Target, magnesium-dependent phosphatase-1 from Lipomycetaceae: MVNSDESFPKIVVFDLDYTLWQCWCDTHISPPVSRSKSDNAIVDRYGSQMAFYKDVPEILAHLKQNGIKVAAASRTCAPDVAKKMLSLLHVGGTRAIDHFEVLEIYPGSKITHFNFIQKQTGIEYHDMLFFDDETRNKEVEHRLGVKFIFVTEGVTWELYHQAIEEWRDHKKHRKSSK

Starting binder, a 63-residue minibinder: QSLEELEEQLYDFYAQLDRLERQLREVSRSGNEEERADVKARMARVRLAIREVERRMARAEAQ

The predicted pose of the binder on its target:
């Protein structure tokens, strides 16, 4: 449960490829995909396995437990594969896809993705925190005011905690400049 | 290599990736599997180059 004395984003938005899992699902994954029999992973047509980065399931559970909404914003050319992977991977005893309030998964500039996330949730851009492994997507910060966090090694607890502090600092500077 | 040079490389690579992403969508509609595999291979190479440049930029900023 989020303490009301500490500021947190109302929604955390994740890219998928190389942010939540270590692949490009439109090039590295060959459908159909199925759930691994032994691990929290998917298996593709050729036997390739893919799982979340190590900390991701716990971070998603933490966000849900604390009432922080989660969205996906992905430019993948394989939206059906991405959605299927989210439906087959799990967080605790539930499907990972059920942890996402909004799924914006389709090609193109993420300005469009974020416009739809704002429209669907009513959450202001300055109340969002965004994780993405591609610097071209930082345009959402300077054009919309969404706090962008660059991901190099997938989302980890260390990165998540640093990101919350950066988001808090970003919010303070916004108030000062008003 | 300077951050400015790395940023120029990224701009060029992202322009290439954008063209390949469009090409992948077009090829997928036509159903030519061999052409699709070729475009995917090119995309993978460009994406790897982008990640390398971005890793270098991150290291340079940390110093």
């Amino acid at each position: 449960m989020v303490n009301s004395d500490e500021s947190f984003p109302k929604i955390v938005v994740f890219d998928l490829d190389y942010t939540l899992w270590q692949c490009w699902c439109d090039t590295h994954i060959s459908p159909p995909v199925s759930r691994s029999k032994s691990d929290n992973a998917i298996v593709d047509r050729y036997g390739s396995q893919m799982a979340f980065y190590k900390d991701v399931p716990e971070i998603l559970a933490h966000l849900k437990q604390n009432g922080i909404k989660v969205a996906a914003a992905s430019r993948t050319c394989a939206p059906d594969v991405a959605k299927k992977m989210l439906s087959l991977l799990h967080v605790g005893g539930t499907r990972a896809i059920d942890h996402f309030e909004v799924l914006e998964i389709y090609p193109g500039s993420k300005i469009t993705h974020f416009n739809f996330i704002q429209k669907q949730t009513g959450i202001e851009y300055h109340d969002m925190l965004f994780f993405d492994d591609e610097t071209r997507n930082k345009e959402v910060e300077h054009r919309l005011g969404v706090k962008f966090i660059f991901v190099t090694e997938g989302v980890t607890w260390e990165l998540y905690h640093q990101a919350i502090e950066e988001w808090r600092d970003h919010k303070k500077h916004r108030k000062s400049s008003k | 290599q300077s951050l400015e040079e790395l940023e120029e490389q990224l701009y060029d690579f992202y322009a290439q990736l954008d063209r390949l992403e469009r090409q992948l969508r077009e090829v997928s509609r036509s159903g030519n599997e061999e052409e699709r595999a070729d475009v995917k291979a090119r995309m993978a190479r460009v994406r790897l180059a982008i990640r390398e440049v971005e890793r270098r930029m991150a290291r340079a900023e940390a110093q």

The site is made mostly of loops. On the target, Tyr18, Trp24 and Phe150 offer aromatic surfaces, Asp26 and Asp133 offer negative charges, and Thr135 and Arg136 sit in a helix. The binder's first helix lies against the target's Cys77 and Arg136, while its second runs from the target's Thr27 across to Phe150.

All structures and binding outcomes here are predictions from modelled interfaces, not measurements. Each mutant adds a replacement to the best design so far, called the incumbent, and is judged against it.

Q: Arg47, on the binder's second helix, rests against the target's Trp24 and forms a salt bridge with Asp26. Suppose R47I were introduced. What would happen to binding?

A: It would probably weaken greatly. The mutant has no reliable docked structure. Isoleucine is short, branched and uncharged, so it likely leaves the target's Asp26 without a partner.

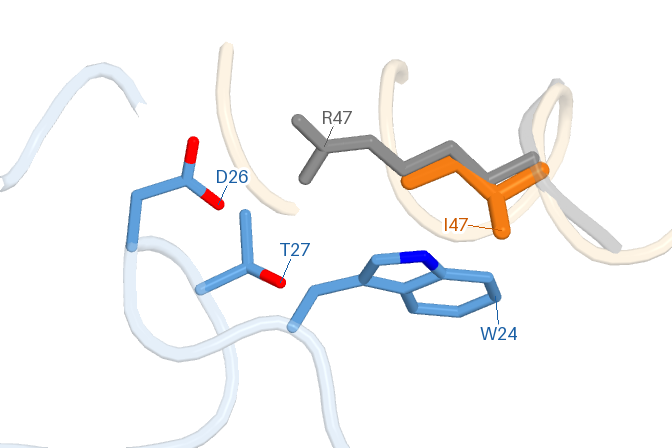
R47I overlaid on the incumbent's pose, with the old side chain in gray, the new one in orange, and the target's Trp24, Asp26 and Thr27 in blue. Each close-up shows one of several predicted models, with close polar atoms joined by dashes; only those that persist from model to model count as bonds in the text.

Q: Weaker or stronger: the binder with R47K, which offers the target's Trp24 and Asp26 a different positive side chain?

A: Much weaker, by prediction. Lysine keeps both the packing and the salt bridge, though the binder's Tyr14 loses its hydrogen bond to the target's Thr135 backbone. The contacts do not readily explain so large a drop.

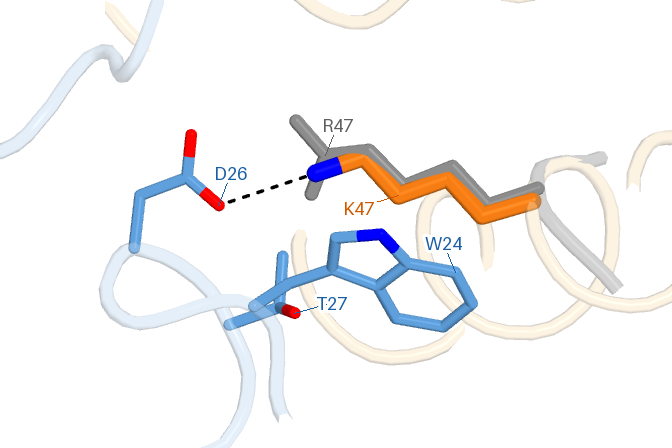
R47K beside the target's Trp24, Asp26 and Thr27.

Q: Glu21, on the binder's first helix, touches the target's Cys77 and pairs with Arg136. Is the E21W mutant a poorer binder than the incumbent?

A: Yes, it is predicted to be far poorer, and its placement on the target is uncertain. Tryptophan removes the negative charge and may also be too bulky here.

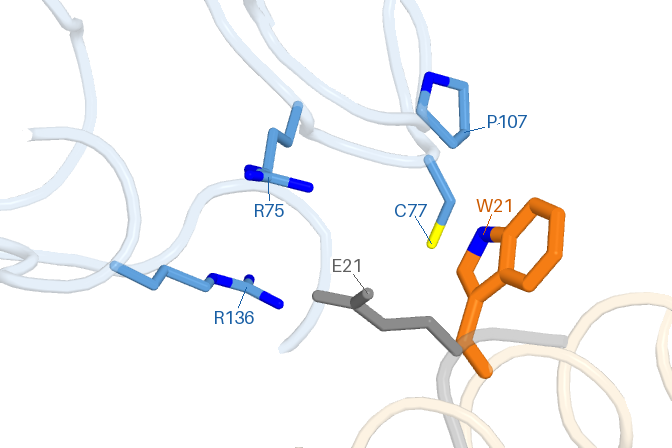
E21W with the target's Arg75, Cys77, Pro107 and Arg136.

Q: Should R47Y, at the binder position that meets the target's Trp24 and Asp26, be considered a gain-of-binding mutant?

A: No, it is expected to lose a great deal of binding, and no convincing complex emerges. Tyrosine could in principle stack on tryptophan, but its ring probably cannot substitute for a flexible, positive side chain.

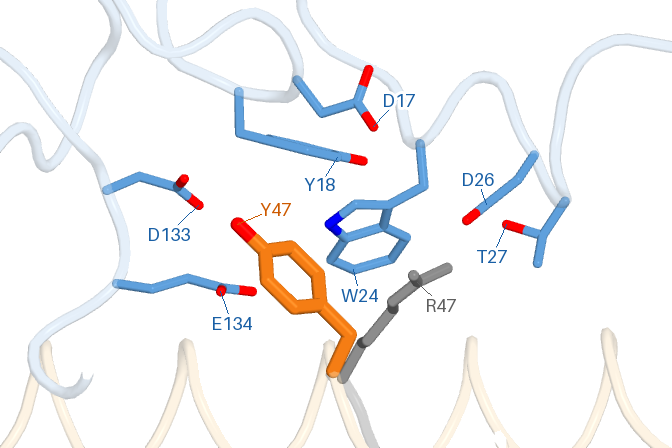
R47Y overlaid on the incumbent's pose, among target residues including Tyr18, Trp24, Asp26 and Asp133.

Q: Does E21Q impair binding, given that the binder's Glu21 contacts the target's Cys77 and Arg136?

A: Yes, predicted binding is impaired. Glutamine still lies against Cys77, but the salt bridge to Arg136 is gone. Since the two side chains are nearly the same size, the missing charge is the likely cause in this design.

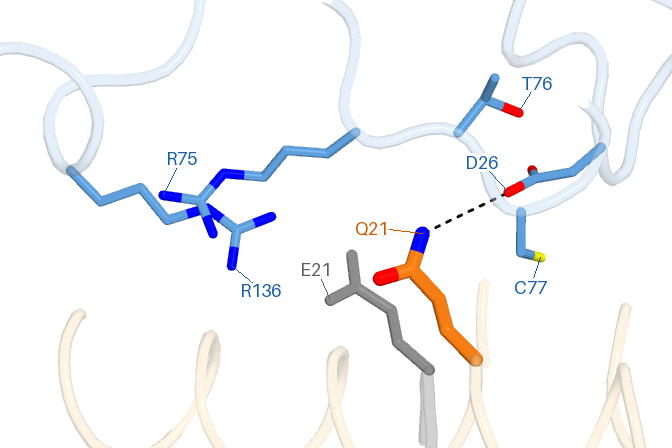
E21Q with the target's Asp26, Arg75, Thr76, Cys77 and Arg136.

Q: Glu54, on the binder's second helix, hydrogen-bonds to the side chain and backbone of the target's Thr135 and packs against both Thr135 and Phe150. What would E54N do to binding?

A: It would likely improve, and this mutant becomes the incumbent. Asparagine keeps those contacts and adds packing against the target's Glu134. The binder's Ala58 now meets Phe150, and its Tyr14 trades a hydrogen bond to the Thr135 backbone for bonds to Glu134 and Arg136.

Meanwhile, the binder's Glu21 loses its salt bridge and its Leu24 leaves Cys77. A shorter, neutral side chain may let the binder settle closer to this acidic stretch of the target, outweighing those losses.

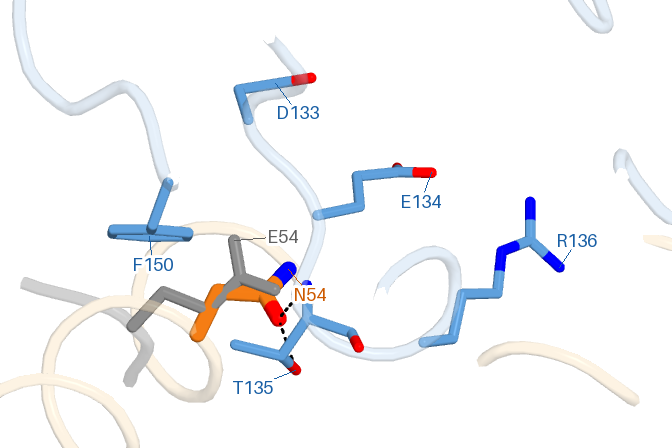
E54N with the target's Asp133, Glu134, Thr135, Arg136 and Phe150.

Q: Stronger or weaker: the new incumbent with R47E, replacing the arginine that meets the target's Trp24 and Asp26?

A: Far weaker, the prediction says, with no trustworthy binding pose. Reversing the charge probably turns attraction to Asp26 into repulsion.

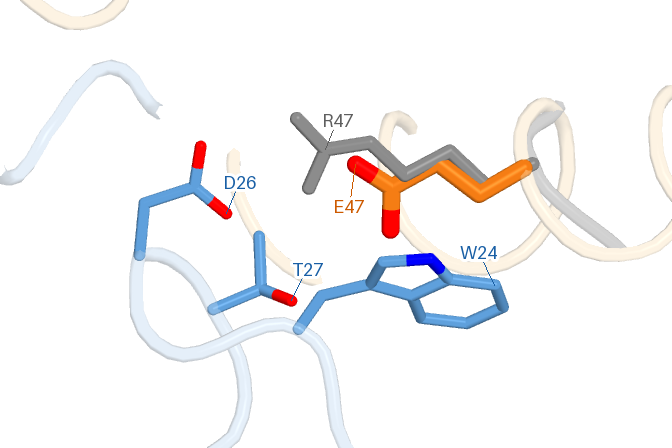
R47E overlaid on the incumbent's pose, near the target's Trp24, Asp26 and Thr27.

Q: Ala44, on the binder's second helix, only grazes the target's Trp24. Is the A44W mutant a poorer binder than the incumbent?

A: No, it is predicted to be roughly equivalent, and the replacement is not kept. The tryptophan packs against the target's Trp24 and His28 and hydrogen-bonds to His28, while the binder's Glu33 gains a hydrogen bond to the target's Tyr46. Why these extra contacts bring no clear benefit is not apparent.

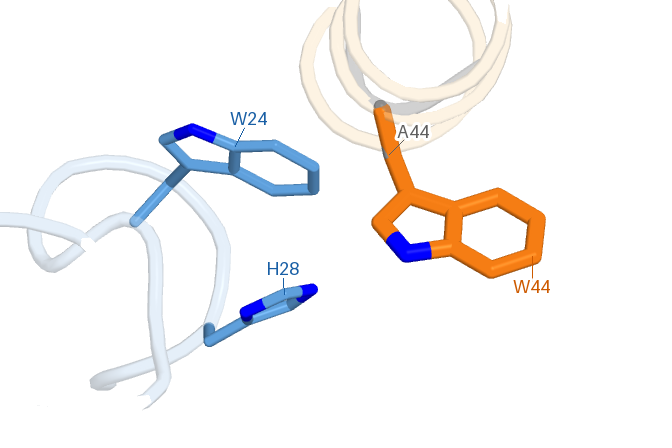
A44W beside the target's Trp24 and His28.

Q: Should R47F count as a gain-of-binding mutant, with phenylalanine taking arginine's place by the target's Trp24 and Asp26?

A: No, the computed loss is large, and the binder finds no dependable position. As with isoleucine and tyrosine, a greasy surface for Trp24 apparently cannot make up for abandoning Asp26.

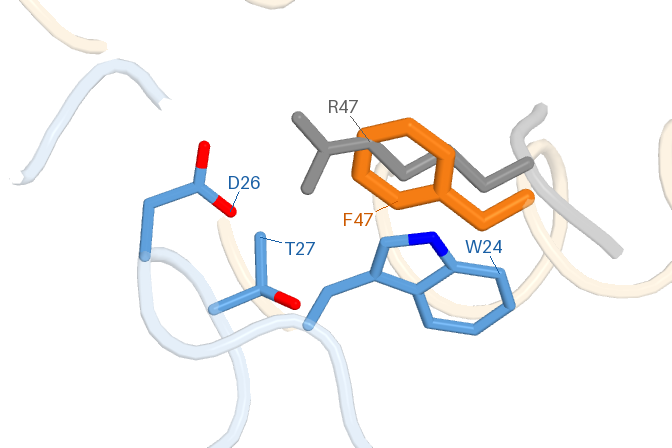
R47F near the target's Trp24, Asp26 and Thr27.

Q: Lys40, on the binder's second helix, leans on the target's Thr27. Does K40E impair binding?

A: Yes, modelled binding suffers. Glutamate still touches Thr27, and the binder's Arg47 gains a hydrogen bond to it. However, the binder's Met43 loses contact with that threonine, and its Tyr14 loses the hydrogen bonds to Glu134 and Arg136. A negative charge near the target's Asp26 may nudge the whole binder out of position.

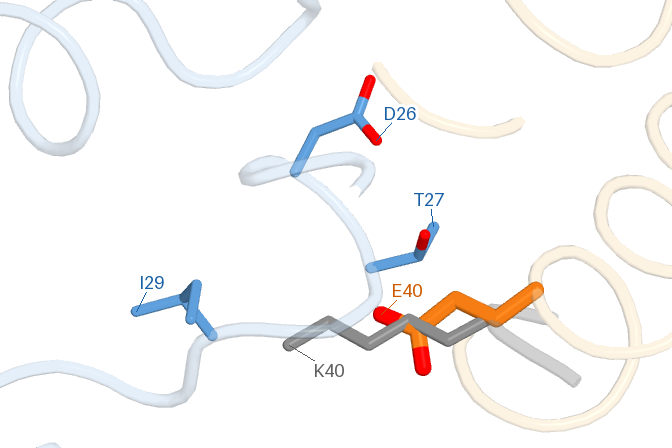
K40E with the target's Asp26, Thr27 and Ile29.

Q: Arg55, on the binder's second helix, forms a salt bridge with the target's Glu153. Suppose R55I were introduced. How would binding respond?

A: It would likely improve, so R55I joins E54N in the incumbent. Isoleucine gives up the bridge and only brushes the target's Phe150 and Thr152. A compact hydrophobic side chain may suit that surface, but such light contacts do not fully explain the gain.

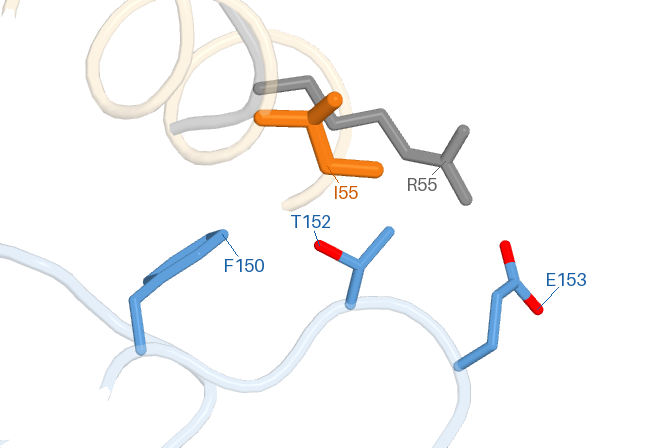
R55I with the target's Phe150, Thr152 and Glu153.

Q: The binder's Arg47 still engages the target's Trp24 and Asp26. Weaker or stronger: the present incumbent with R47K?

A: Stronger, by prediction, and the replacement is carried forward. Lysine keeps both interactions and also packs against the target's Thr27, while the binder's Lys40 gains a hydrogen bond to the Ile29 backbone.

The same replacement fares very badly in the starting binder, which differs only at positions 54 and 55. Those changes may seat the helix so that the shorter lysine fits better, though which one matters is unresolved.

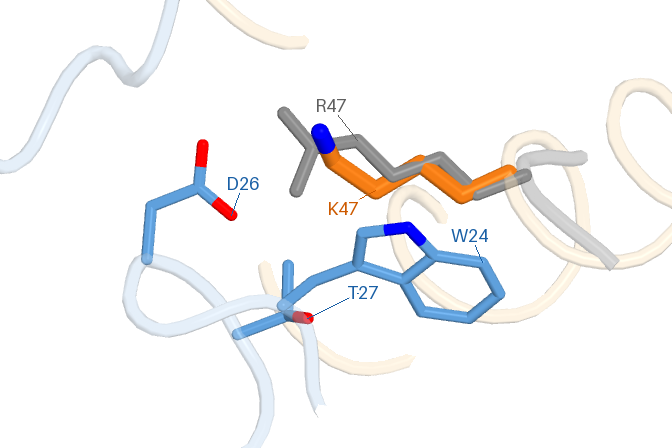
R47K in the binder carrying E54N and R55I, with the target's Trp24, Asp26 and Thr27.

Q: Met57, on the binder's second helix, makes glancing contact with the target's Thr135. Is the M57L mutant a poorer binder than the incumbent?

A: No, their predicted binding is about equal, and methionine stays. Leucine packs more fully against Thr135, but this peripheral contact seems to matter little.

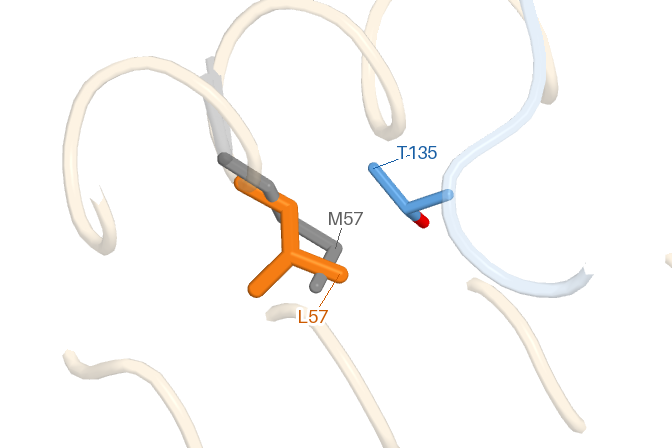
M57L beside the target's Thr135.

Q: Ser30, on the binder's first helix, has no stable contact with the target. Should S30A be considered a gain-of-binding mutant?

A: No, the computed effect is neutral, and the incumbent stands. Alanine generally favors helices, but it does not engage the target either.

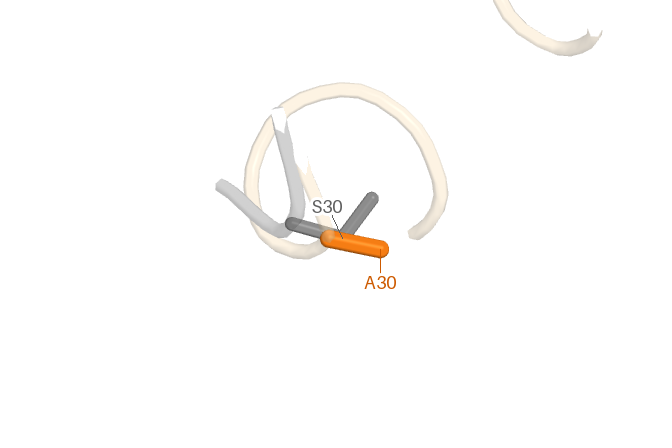
S30A, with no target residue close enough to draw.

Q: The binder's Lys47 packs against the target's Trp24 and Thr27 and pairs with Asp26. Does K47I impair binding?

A: Yes, severely in the prediction, which yields no credible docked arrangement. Even with the replacements at 54 and 55, this position appears to need a positive charge.

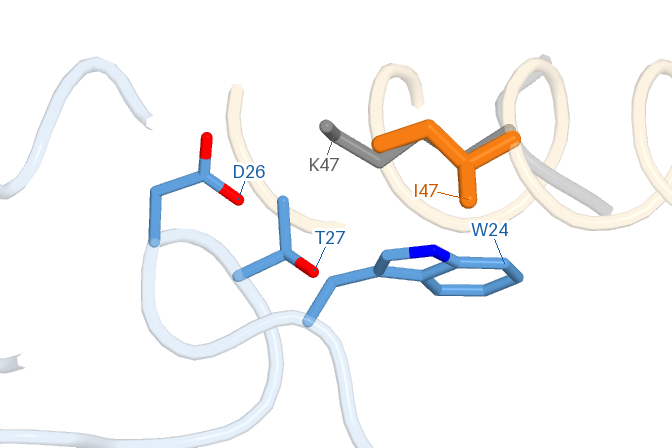
K47I overlaid on the incumbent's pose, near the target's Trp24, Asp26 and Thr27.

Q: Asp18, on the binder's first helix, makes no lasting target contact. What would happen to binding with D18E?

A: Probably very little, and the replacement is dropped. Glutamate keeps the charge, and its extra length finds no steady partner.

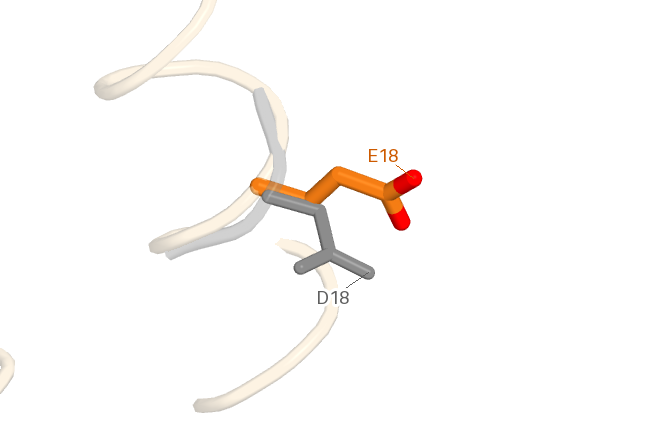
D18E, with no target residue in drawing range.

Q: Gln9, early in the binder's first helix, lies off the interface. Weaker or stronger: the binder with Q9M?

A: Neither, as modelled, so glutamine remains. Methionine also stays clear of the target, presumably leaving its hydrophobic side chain nothing there to bury against.

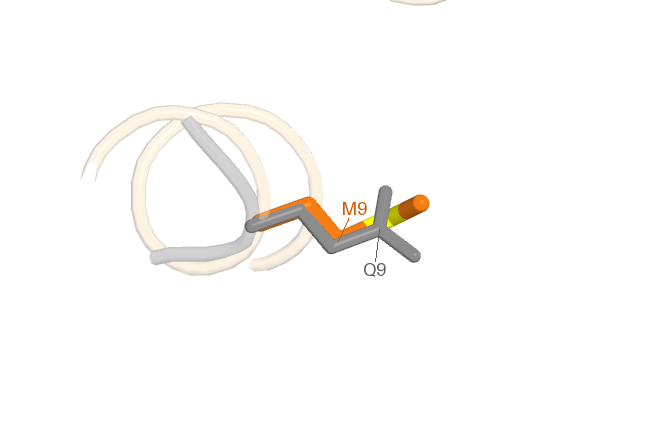
Q9M, with no target residue near enough to show.

Q: Glu8, on the same binder helix, has no consistent target contact. Is the E8R mutant a poorer binder than the incumbent?

A: No, it is expected to bind about as well, and it is not adopted. Arginine makes no steady contact either, which probably explains why a charge reversal is tolerated here.

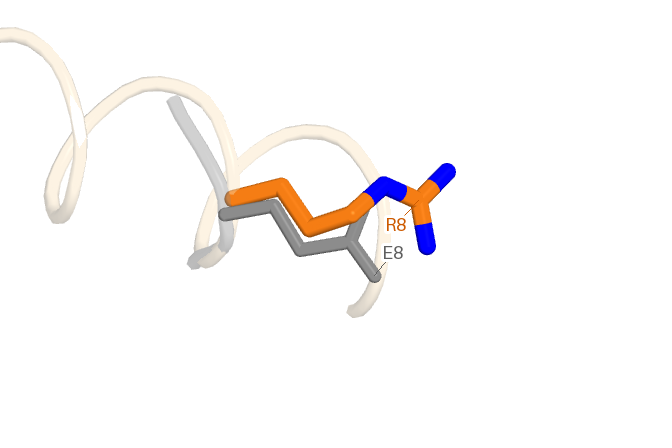
E8R, with no target residue close enough to appear.

The best design combines E54N, R55I and R47K. It has a confidently modelled interface and is predicted to bind far better than the starting binder.

Final binder: QSLEELEEQLYDFYAQLDRLERQLREVSRSGNEEERADVKARMARVKLAIREVNIRMARAEAQ

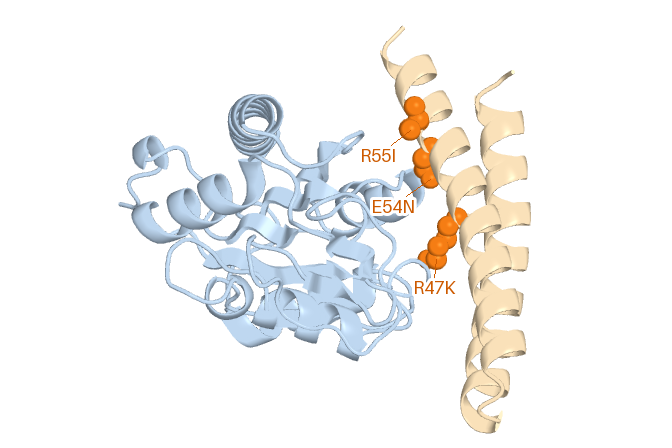
The final complex, with the target in pale blue, the binder in pale orange, and side chains that differ from the start as orange spheres.

What does this target want? The predictions favor a positive side chain at binder position 47, lying against the target's Trp24 and pairing with Asp26. Arginine does better in the starting binder, and lysine once Asn54 and Ile55 are present. Nearby, they favor lysine over glutamate at 40, by the target's Thr27 and Ile29. Further along, they favor a short, neutral hydrogen-bonding residue at 54 for Thr135, and a compact hydrophobic one at 55 against Thr152.

Unchanged binder residues also carry the modelled interface, although no alternatives are tested. Arg51 packs against the target's Tyr18 and Trp24 and bridges to Asp133 and Glu153, while Tyr14 hydrogen-bonds to Glu134 and Arg136. The binder's Met43, Leu48 and Ala58 pack against Thr27, Trp24 and Phe150, respectively.

The predictions argue against hydrophobic, aromatic or acidic residues at 47 and against an acid at 40. They also disfavor tryptophan and glutamine at 21 in the starting binder, but Glu21 ends up near the like charge of the target's Asp26, so that preference may not carry over. Extra packing at 44 or 57 and the replacements away from the interface make little predicted difference.